The target is the flagellar protein FlgN from Natronospirillum.

Target sequence: MNWHTEQLQELIDRLDALAVAARQMLAVLQEEHTALYHRDPPTPELLHEKARLAGIIETEQATFSAFRSTLNTDNLESSLAEQEAPAAHEHWVTTRSLLQQCDHLNEVNGRLLNRLHTRNRLFDRVLRQQVTEPTYSRSGQLGDGRQGSLGRA

Starting binder sequence: MRFRRRRDDRSLDDIADALEDFLDFLLDIDEMDAEEAKRAMEEAEEILEEAEEMIDDDDDEEIRDAFYRVYYFYSIFQRDVLRQLFRRFRDD

The predicted pose of the binder on its target:
């Protein structure tokens, strides 16, 4: 069970690429958390960045999984300990920790987002029930008016 | 195909309703496999890109309100897809 230097370096390169993307994703999730904590909606740019980074992480995970399958190991972490490869082991631990932090913060943000969405629907329904007269029509647009078409202005 | 040549008469409310129906379908499924999640993410992103371009060309309050409705539903969907993505690496 003896890995070549090239295999260890490829493992490190794959883990580093994934860690870089995960670090960027964590920063974006932290920005999202700050916005949601202050009851601000996420910006379009933030949501697009999350999607972009998700695609990168998916691609790097697939590349890592394909490379990992060539290493003839049932357990990567214990194999790294047997190889006495502390640099590769450190990259493994770091990458796993970053993705675990992303998972945790994504769950926290999801709970905050669900609360905001539920409250907004309730308030919108109550407001629509209270509006029974035209209020801003000068051209004889009566009733619920379609100047806001399906919504309210 | 997924291309737009110019703005048409389609409303953001129609887009938001389609995304809402899509999200309700996905929220009723216990789990999606990786390919289903990828396709669903791509479809949601296309709808959001179309809505974003309409906002850039039109500052109407009604369109902006519809855009934020699409945004909230996309955000919920994205959170569920990201959960699967992050937990995939955690499993030994």
């Amino acid at each position: 069970m003896n890995w070549h230097t090239e295999q260890l370096q490829e493992l490190i390169d794959r883990l580093d690429a994934l860690a870089v993307a995960a670090r960027q994703m964590l920063a974006v999730l932290q920005e999202e958390h700050t916005a949601l904590y202050h009851r601000d909606p996420p910006t379009p740019e933030l949501l697009h960045e999350k999607a972009r980074l998700a695609g990168i992480i998916e691609t790097e995970q697939a590349t890592f999984s394909a490379f990992r399958s060539t290493l003839n190991t049932d357990n990567l972490e214990s194999s790294l300990a047997e190889q006495e490869a502390p640099a590769a082991h450190e990259h493994w631990v770091t990458t796993r920790s970053l993705l675990q932090q992303c998972d945790h913060l994504n769950e926290v943000n999801g709970r905050l987002l669900n609360r905001l969405h539920t409250r907004n629907r309730l308030f919108d329904r109550v407001l629509r029930q209270q509006v029974t007269e035209p209020t801003y029509s000068r051209s004889g647009q009566l009733g619920d008016g379609r100047q806001g078409s399906l919504g309210r202005a | 195909m997924r291309f737009r040549r110019r703005r048409d008469d389609r409303s953001l409310d129609d887009i938001a309703d389609a995304l809402e129906d899509f999200l309700d379908f996905l929220l009723d499924i216990d789990e999606m496999d990786a390919e289903e999640a990828k396709r669903a993410m791509e479809e949601a992103e296309e709808i959001l890109e179309e809505a974003e371009e309409m906002i850039d060309d039109d500052d109407d309050e009604e369109i902006r309100d519809a855009f934020y409705r699409v945004y909230y539903f996309y955000s919920i969907f994205q959170r569920d897809v990201l959960r699967q993505l992050f937990r995939r690496f955690r499993d030994d």

All structures and effects described here are computed, with predicted complexes judged at their interface rather than measured.

Step 1 makes two edits to the binder's third helix, F to N at position 73 and F to N at position 86. Binder F73 only grazes target H117, whereas F86 lies against the target's M25, L29, C102, D103 and N106. Predicted affinity falls sharply. No reliable complex emerges, probably because a small amide cannot fill the partly hydrophobic site of F86, although the two edits are not separated.

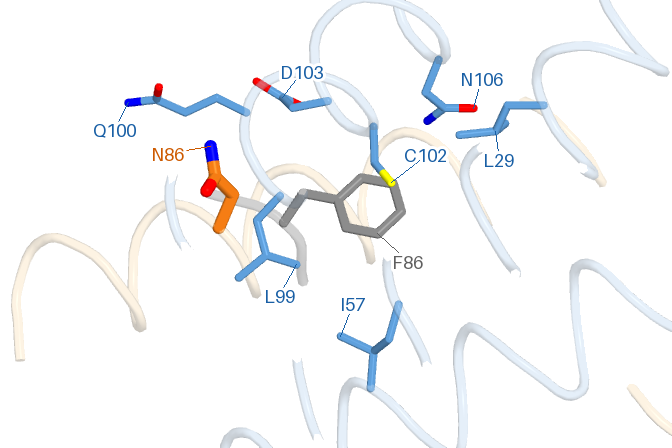
F to N at position 86 near target L29, C102, D103 and N106, with the old side chain gray, the new one orange and target residues blue. Each close-up shows one of several predicted models, with close polar atoms joined by dashes; the text goes by what most predictions agree on, which may be fewer bonds.

Step 2 returns to the starting design with Y to F at position 71, L to M at position 82 and F to T at position 86. Binder Y71 rests on target P42, T43, P44 and L47 and hydrogen bonds to the backbone there, L82 touches target A54, and F86 fills the site just described. Computed binding goes far down. The binder finds no convincing placement, and the repeated loss of the ring at 86 is a likely contributor.

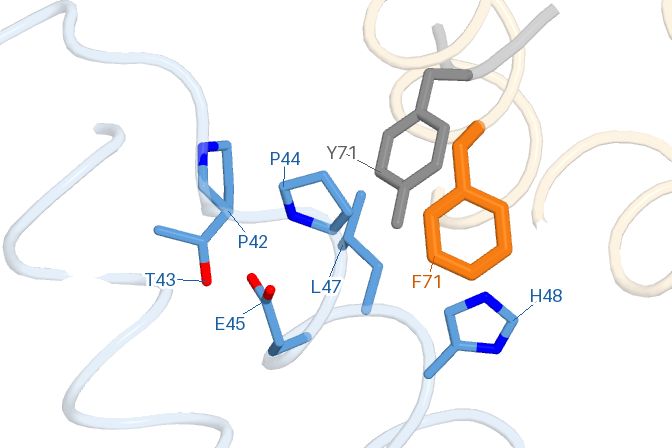
Y to F at position 71, beside target P42, T43, P44 and L47.

Step 3 tries L to D at position 48, Y to W at position 74 and L to M at position 82. The old side chains respectively brush target H48, pack against L47 and meet A54. The predicted effect is strongly negative. Without a dependable structure, the cause could be the new charge, the larger ring or the more flexible methionine.

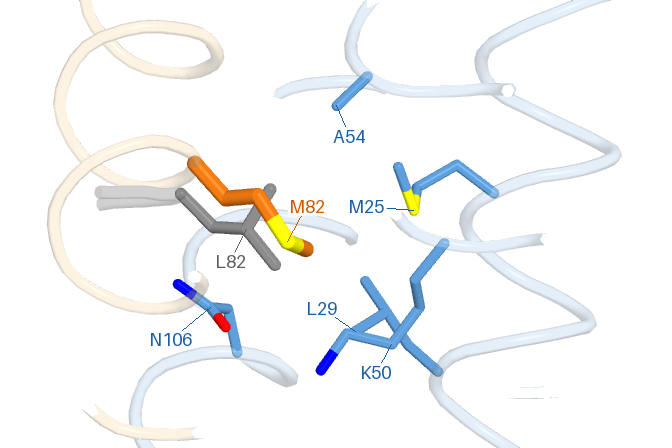
L to M at position 82, near target M25, K50 and A54.

Step 4 pairs R to N at position 79 with L to F at position 82. Binder R79 lies over target G110 and hydrogen bonds through its backbone to N106, while L82 sits on A54. Predicted affinity is lower. The asparagine adds hydrogen bonds to target N106 and the phenylalanine reaches M25 and K50, but the binder shifts and its R83 loses a salt bridge to target E107. The ring may gain local contacts at the expense of the overall fit.

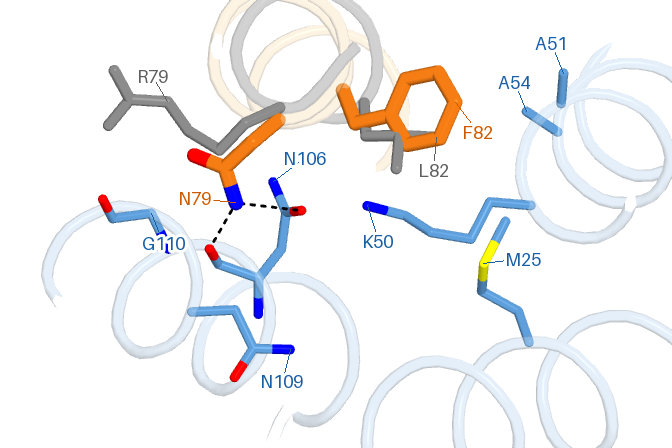
R to N at position 79 and L to F at position 82, with target M25, K50, A54, N106 and G110.

Step 5 combines A to R at position 34, L to F at position 48 and F to N at position 73. Binder A34 has no lasting contact, and L48 and F73 only skim target H48 and H117, respectively. Computed binding goes up, making this the best design so far, and all three edits carry forward. In an adjusted pose, the arginine forms a salt bridge with target E58, the new ring covers P44, L47 and H48, and the asparagine stays off the target. Charge pairing and added hydrophobic burial are both plausible causes. The tolerance of asparagine at 73 also points to position 86 as the problem in step 1.

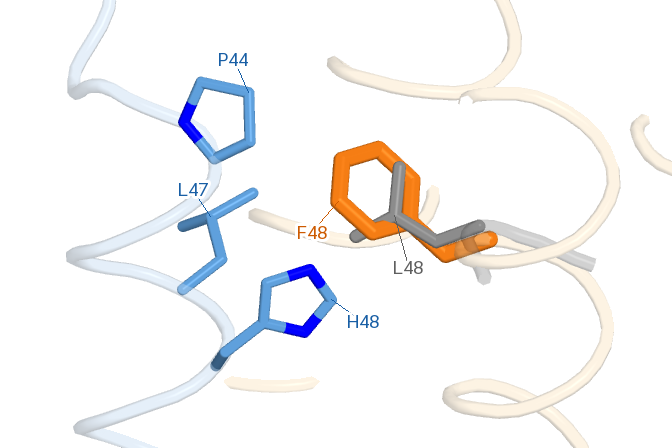
L to F at position 48, against target P44, L47 and H48.

Step 6 introduces Y to F at position 68 and L to F at position 82. In the best design so far, binder Y68 touches target L150, and L82 fits among M25, A54 and N106. Predicted affinity decreases. The binder moves, position 68 loses steady contact, and the ring at 82 trades target N106 for K50. As in step 4, phenylalanine may be too bulky here to preserve the pose.

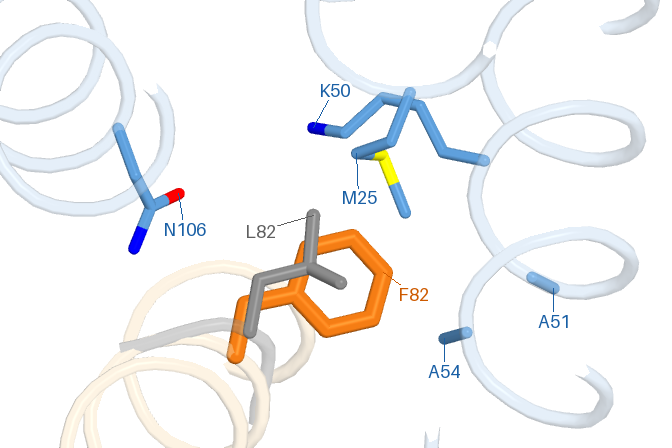
L to F at position 82, among target M25, K50, A54 and N106.

Step 7 changes Q to R at position 78 and F to H at position 86. Binder Q78 hydrogen bonds to target K50 and the backbone of L47, and the site around F86 now includes target L99. The predicted effect is large and negative. No trustworthy pose is found. Arginine might be repelled by target K50, and histidine, though aromatic, may be too polar to replace phenylalanine.

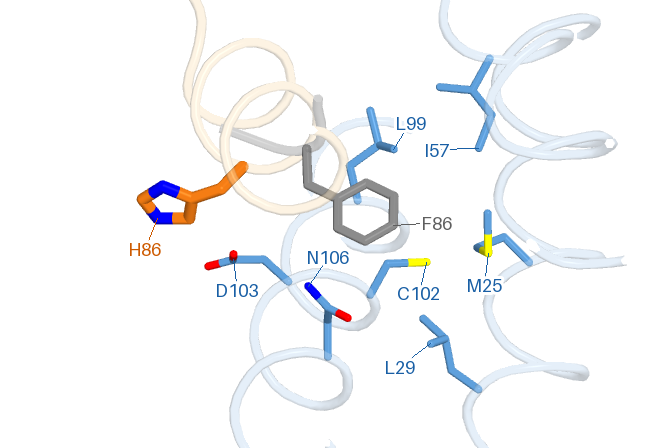
F to H at position 86, with the variant laid onto the earlier pose near target M25, L29, L99 and C102.

Step 8 makes E to Y at position 52 and Y to M at position 68. Binder E52 packs against target P44 and hydrogen bonds to H48, while Y68 meets L150. Computed binding drops steeply. The binder repositions, with the tyrosine along target residues P41 to P44 and the methionine on P41. Binder positions 48, 49 and 52 all lose target H48, suggesting that the new packing is a poor exchange for holding that histidine.

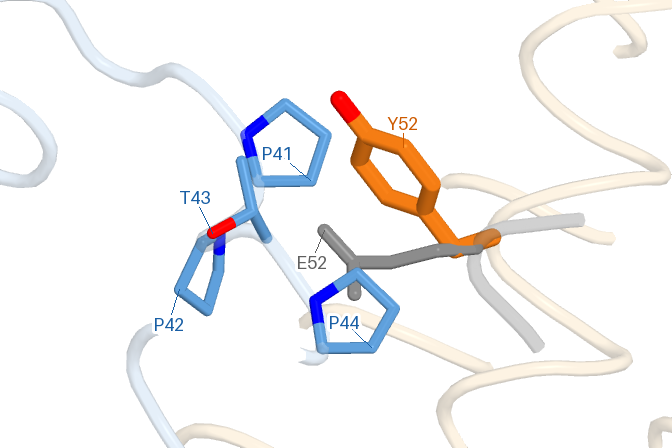
E to Y at position 52, with the old binder laid onto the new pose beside target P41, P42, T43 and P44.

Step 9 brings together R to N at position 79, L to F at position 82 and R to K at position 87. Binder R79 now forms a salt bridge with target E107, R87 pairs with both D103 and E107, and L82 lies among M25, A54 and N106. Predicted affinity is much lower. In the shifted complex, the asparagine bonds to target N106, the ring retains only M25, and the lysine has no steady partner. Losing both arginines probably loosens the hold on the acidic patch, compounding any misfit at 82.

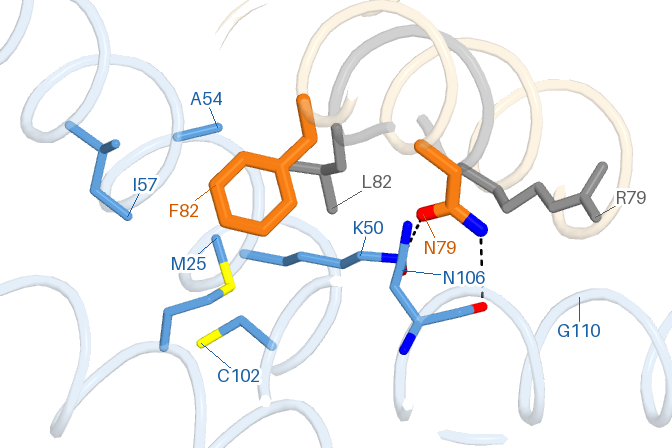
R to N at position 79 and L to F at position 82, near target M25, A54, N106 and G110.

Step 10 tests Y to F at position 71 and R to N at position 79. Binder Y71 packs on target P41, P42 and L47 and hydrogen bonds to the P42 backbone, while R79 contacts N106, E107 and G110. Computed binding is about unchanged, and neither edit is kept. The phenylalanine still covers target P42 and L47, so the hydroxyl seems dispensable. The asparagine's extra bonds to target N106 may offset lost salt bridges to E107. This makes the other edits the likelier culprits in steps 2, 4 and 9.

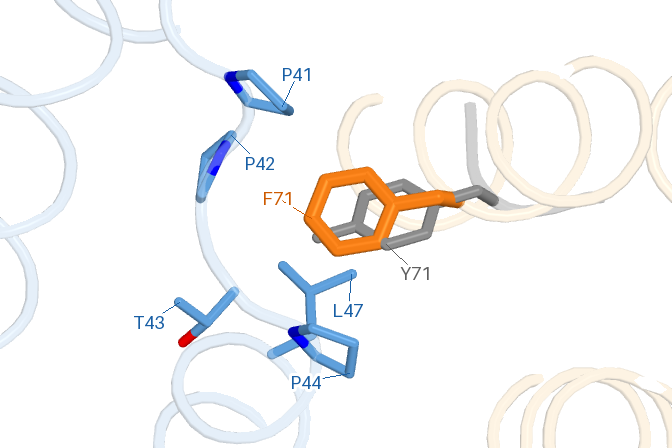
Y to F at position 71, alongside target P41, P42, P44 and L47.

Step 11 uses E to L at position 45 and Y to V at position 72. Binder E45 hydrogen bonds to target H48, and Y72 packs on L113 and H117 while hydrogen bonding to N114. The predicted effect is negative. Leucine still touches target H48, and valine meets L116 and H117, but neither side chain can hydrogen bond. Those missing bonds, or the lost cover over target L113, could explain the decline.

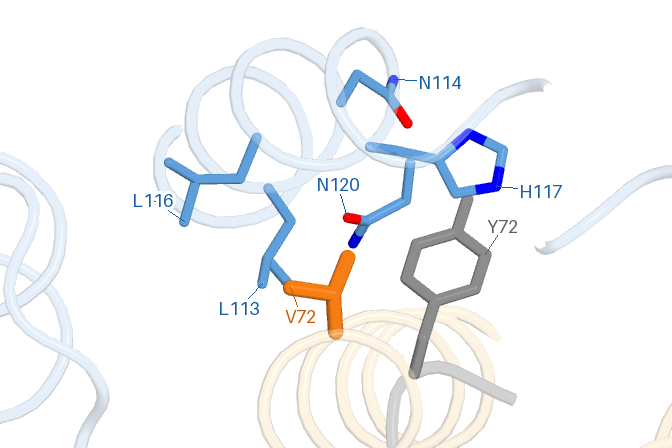
Y to V at position 72, near target L113, N114, L116 and H117.

Step 12 applies E to R at position 52, D to E at position 65 and Y to K at position 72. Binder E52 holds target P44 and H48, D65 sits near the like-charged D124, and Y72 spans L113, N114 and H117. Predicted affinity decreases greatly. The pose changes, leaving the arginine without a steady contact, the glutamate just reaching target R119, and the lysine only grazing L113 and L116. Long positive side chains appear to be poor substitutes at 52 and 72, though their effects cannot be separated.

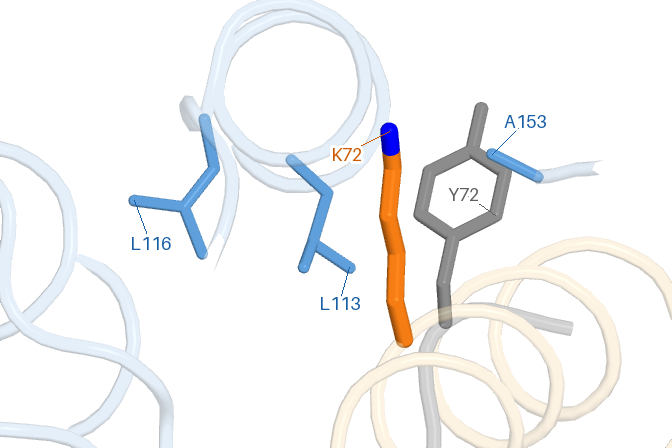
Y to K at position 72, with the old binder laid onto the new pose near target L113 and L116.

Step 13 consists of M to V at position 41 and Q to N at position 78. Binder M41 rests on target A51, and Q78 packs against and hydrogen bonds with L47 and K50. Computed binding goes down heavily. No reliable complex is predicted. Both replacements are shorter and may fall short of their partners, and valine is also less favorable in a helix.

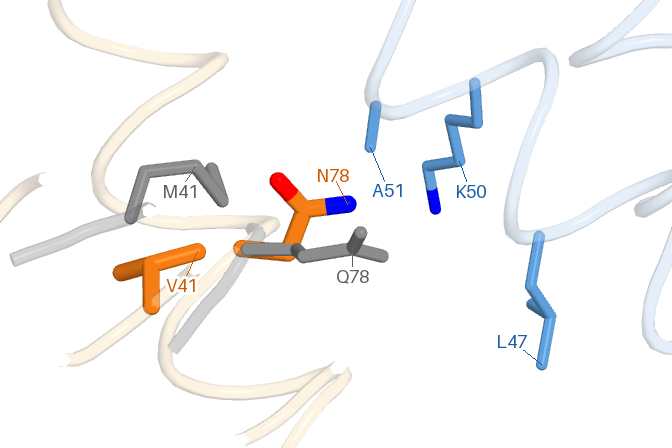
Q to N at position 78 and M to V at position 41, near target L47, K50 and A51.

Step 14 makes E to D at position 61 and F to K at position 86. Binder E61 hardly reaches target R146, while F86 is surrounded by residues including M25, L29, L99 and C102. Predicted affinity is far lower. Again the binder has no credible placement. Putting a charge into this largely nonpolar site is the likelier cause, even with target D103 nearby.

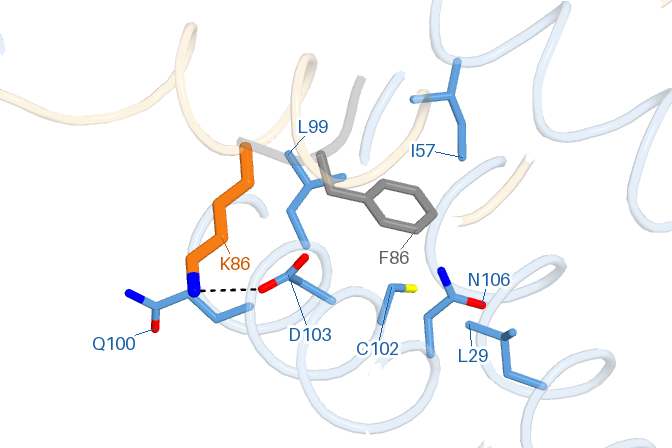
F to K at position 86, near target L29, L99, C102 and D103.

Step 15 tries R to S at position 79 and F to V at position 89. Binder R79 contacts target N106, E107 and G110, and F89 packs among L18, F64, W92, T95, R96 and L99. Predicted affinity holds roughly level, so the best design so far stands. Serine preserves the backbone bond to target N106, and valine touches Q61 and L99. The binder shifts and its D92 gains a hydrogen bond to target Q61, perhaps compensating for the smaller side chains.

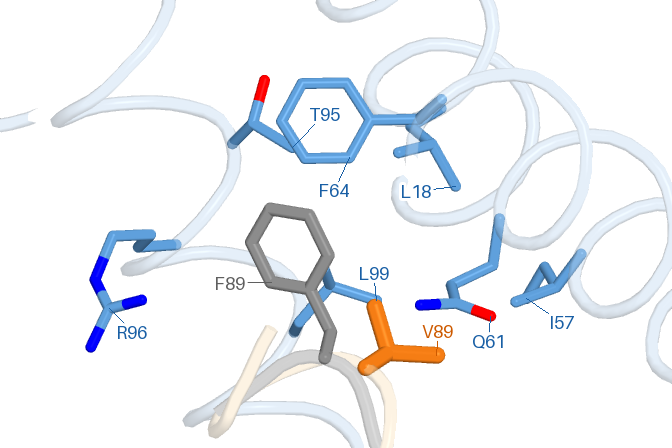
F to V at position 89, among target L18, Q61, F64, R96 and L99.

Step 16 pairs R to L at position 69 with F to I at position 89. Binder R69 has no stable contact, and F89 occupies the broad site between target L18 and L99. Computed binding goes up substantially, and both edits are kept. The leucine packs against target F123, while the isoleucine meets Q61 and L99. In the shifted pose, the binder backbone at 89 and 90 hydrogen bonds to target R96, and binder D92 bonds to Q61. As with valine, a smaller residue at 89 may let the helix end settle differently, and leucine adds a hydrophobic contact, but neither edit can take sole credit.

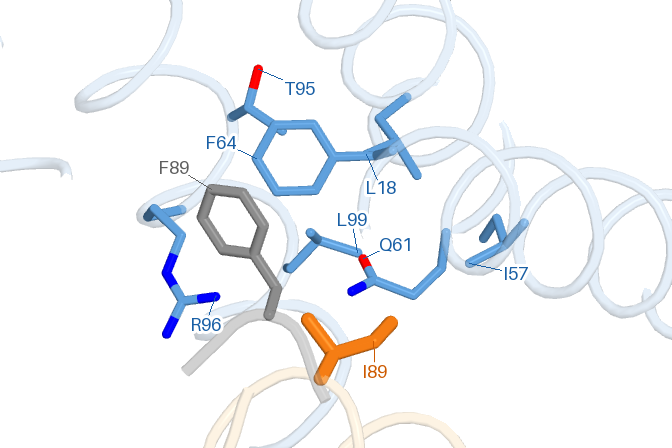
F to I at position 89, among target L18, Q61, F64, R96 and L99.

The best design overall carries the edits from steps 5 and 16. Its interface is confidently modelled, and its predicted affinity is far higher than that of the starting design.

Final binder sequence: MRFRRRRDDRSLDDIADALEDFLDFLLDIDEMDREEAKRAMEEAEEIFEEAEEMIDDDDDEEIRDAFYLVYYNYSIFQRDVLRQLFRRIRDD

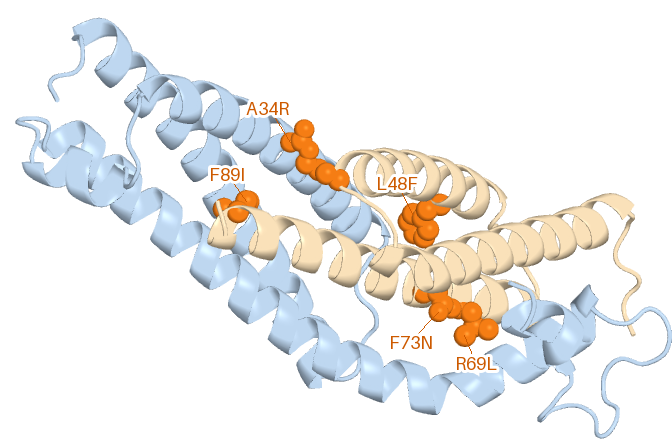
The whole final complex, with the target pale blue, the binder pale orange and side chains that differ from the start as orange spheres.

For this target, the predictions favor a third binder helix that keeps phenylalanine at 86 against target L99 and C102, leucine at 82 by M25 and A54, and glutamine at 78 by L47 and K50. They also favor an aromatic ring at 71, tyrosine at 72 over target L113 and H117, and arginine at 87 facing E107. Leucine at 69 and isoleucine at 89 are favored as a pair, while position 79 tolerates smaller polar residues. On the second helix, the preferred combination is arginine at 34 for target E58, phenylalanine at 48 for P44 and L47, and glutamates at 45 and 52 for H48.

The predictions argue against polar or charged residues at 86, phenylalanine or methionine at 82, length changes at 78, and replacements that give up the hydrogen bonds to target H48. Because every step combines edits, these preferences are inferences, best supported where several variants agree, as at positions 82 and 86.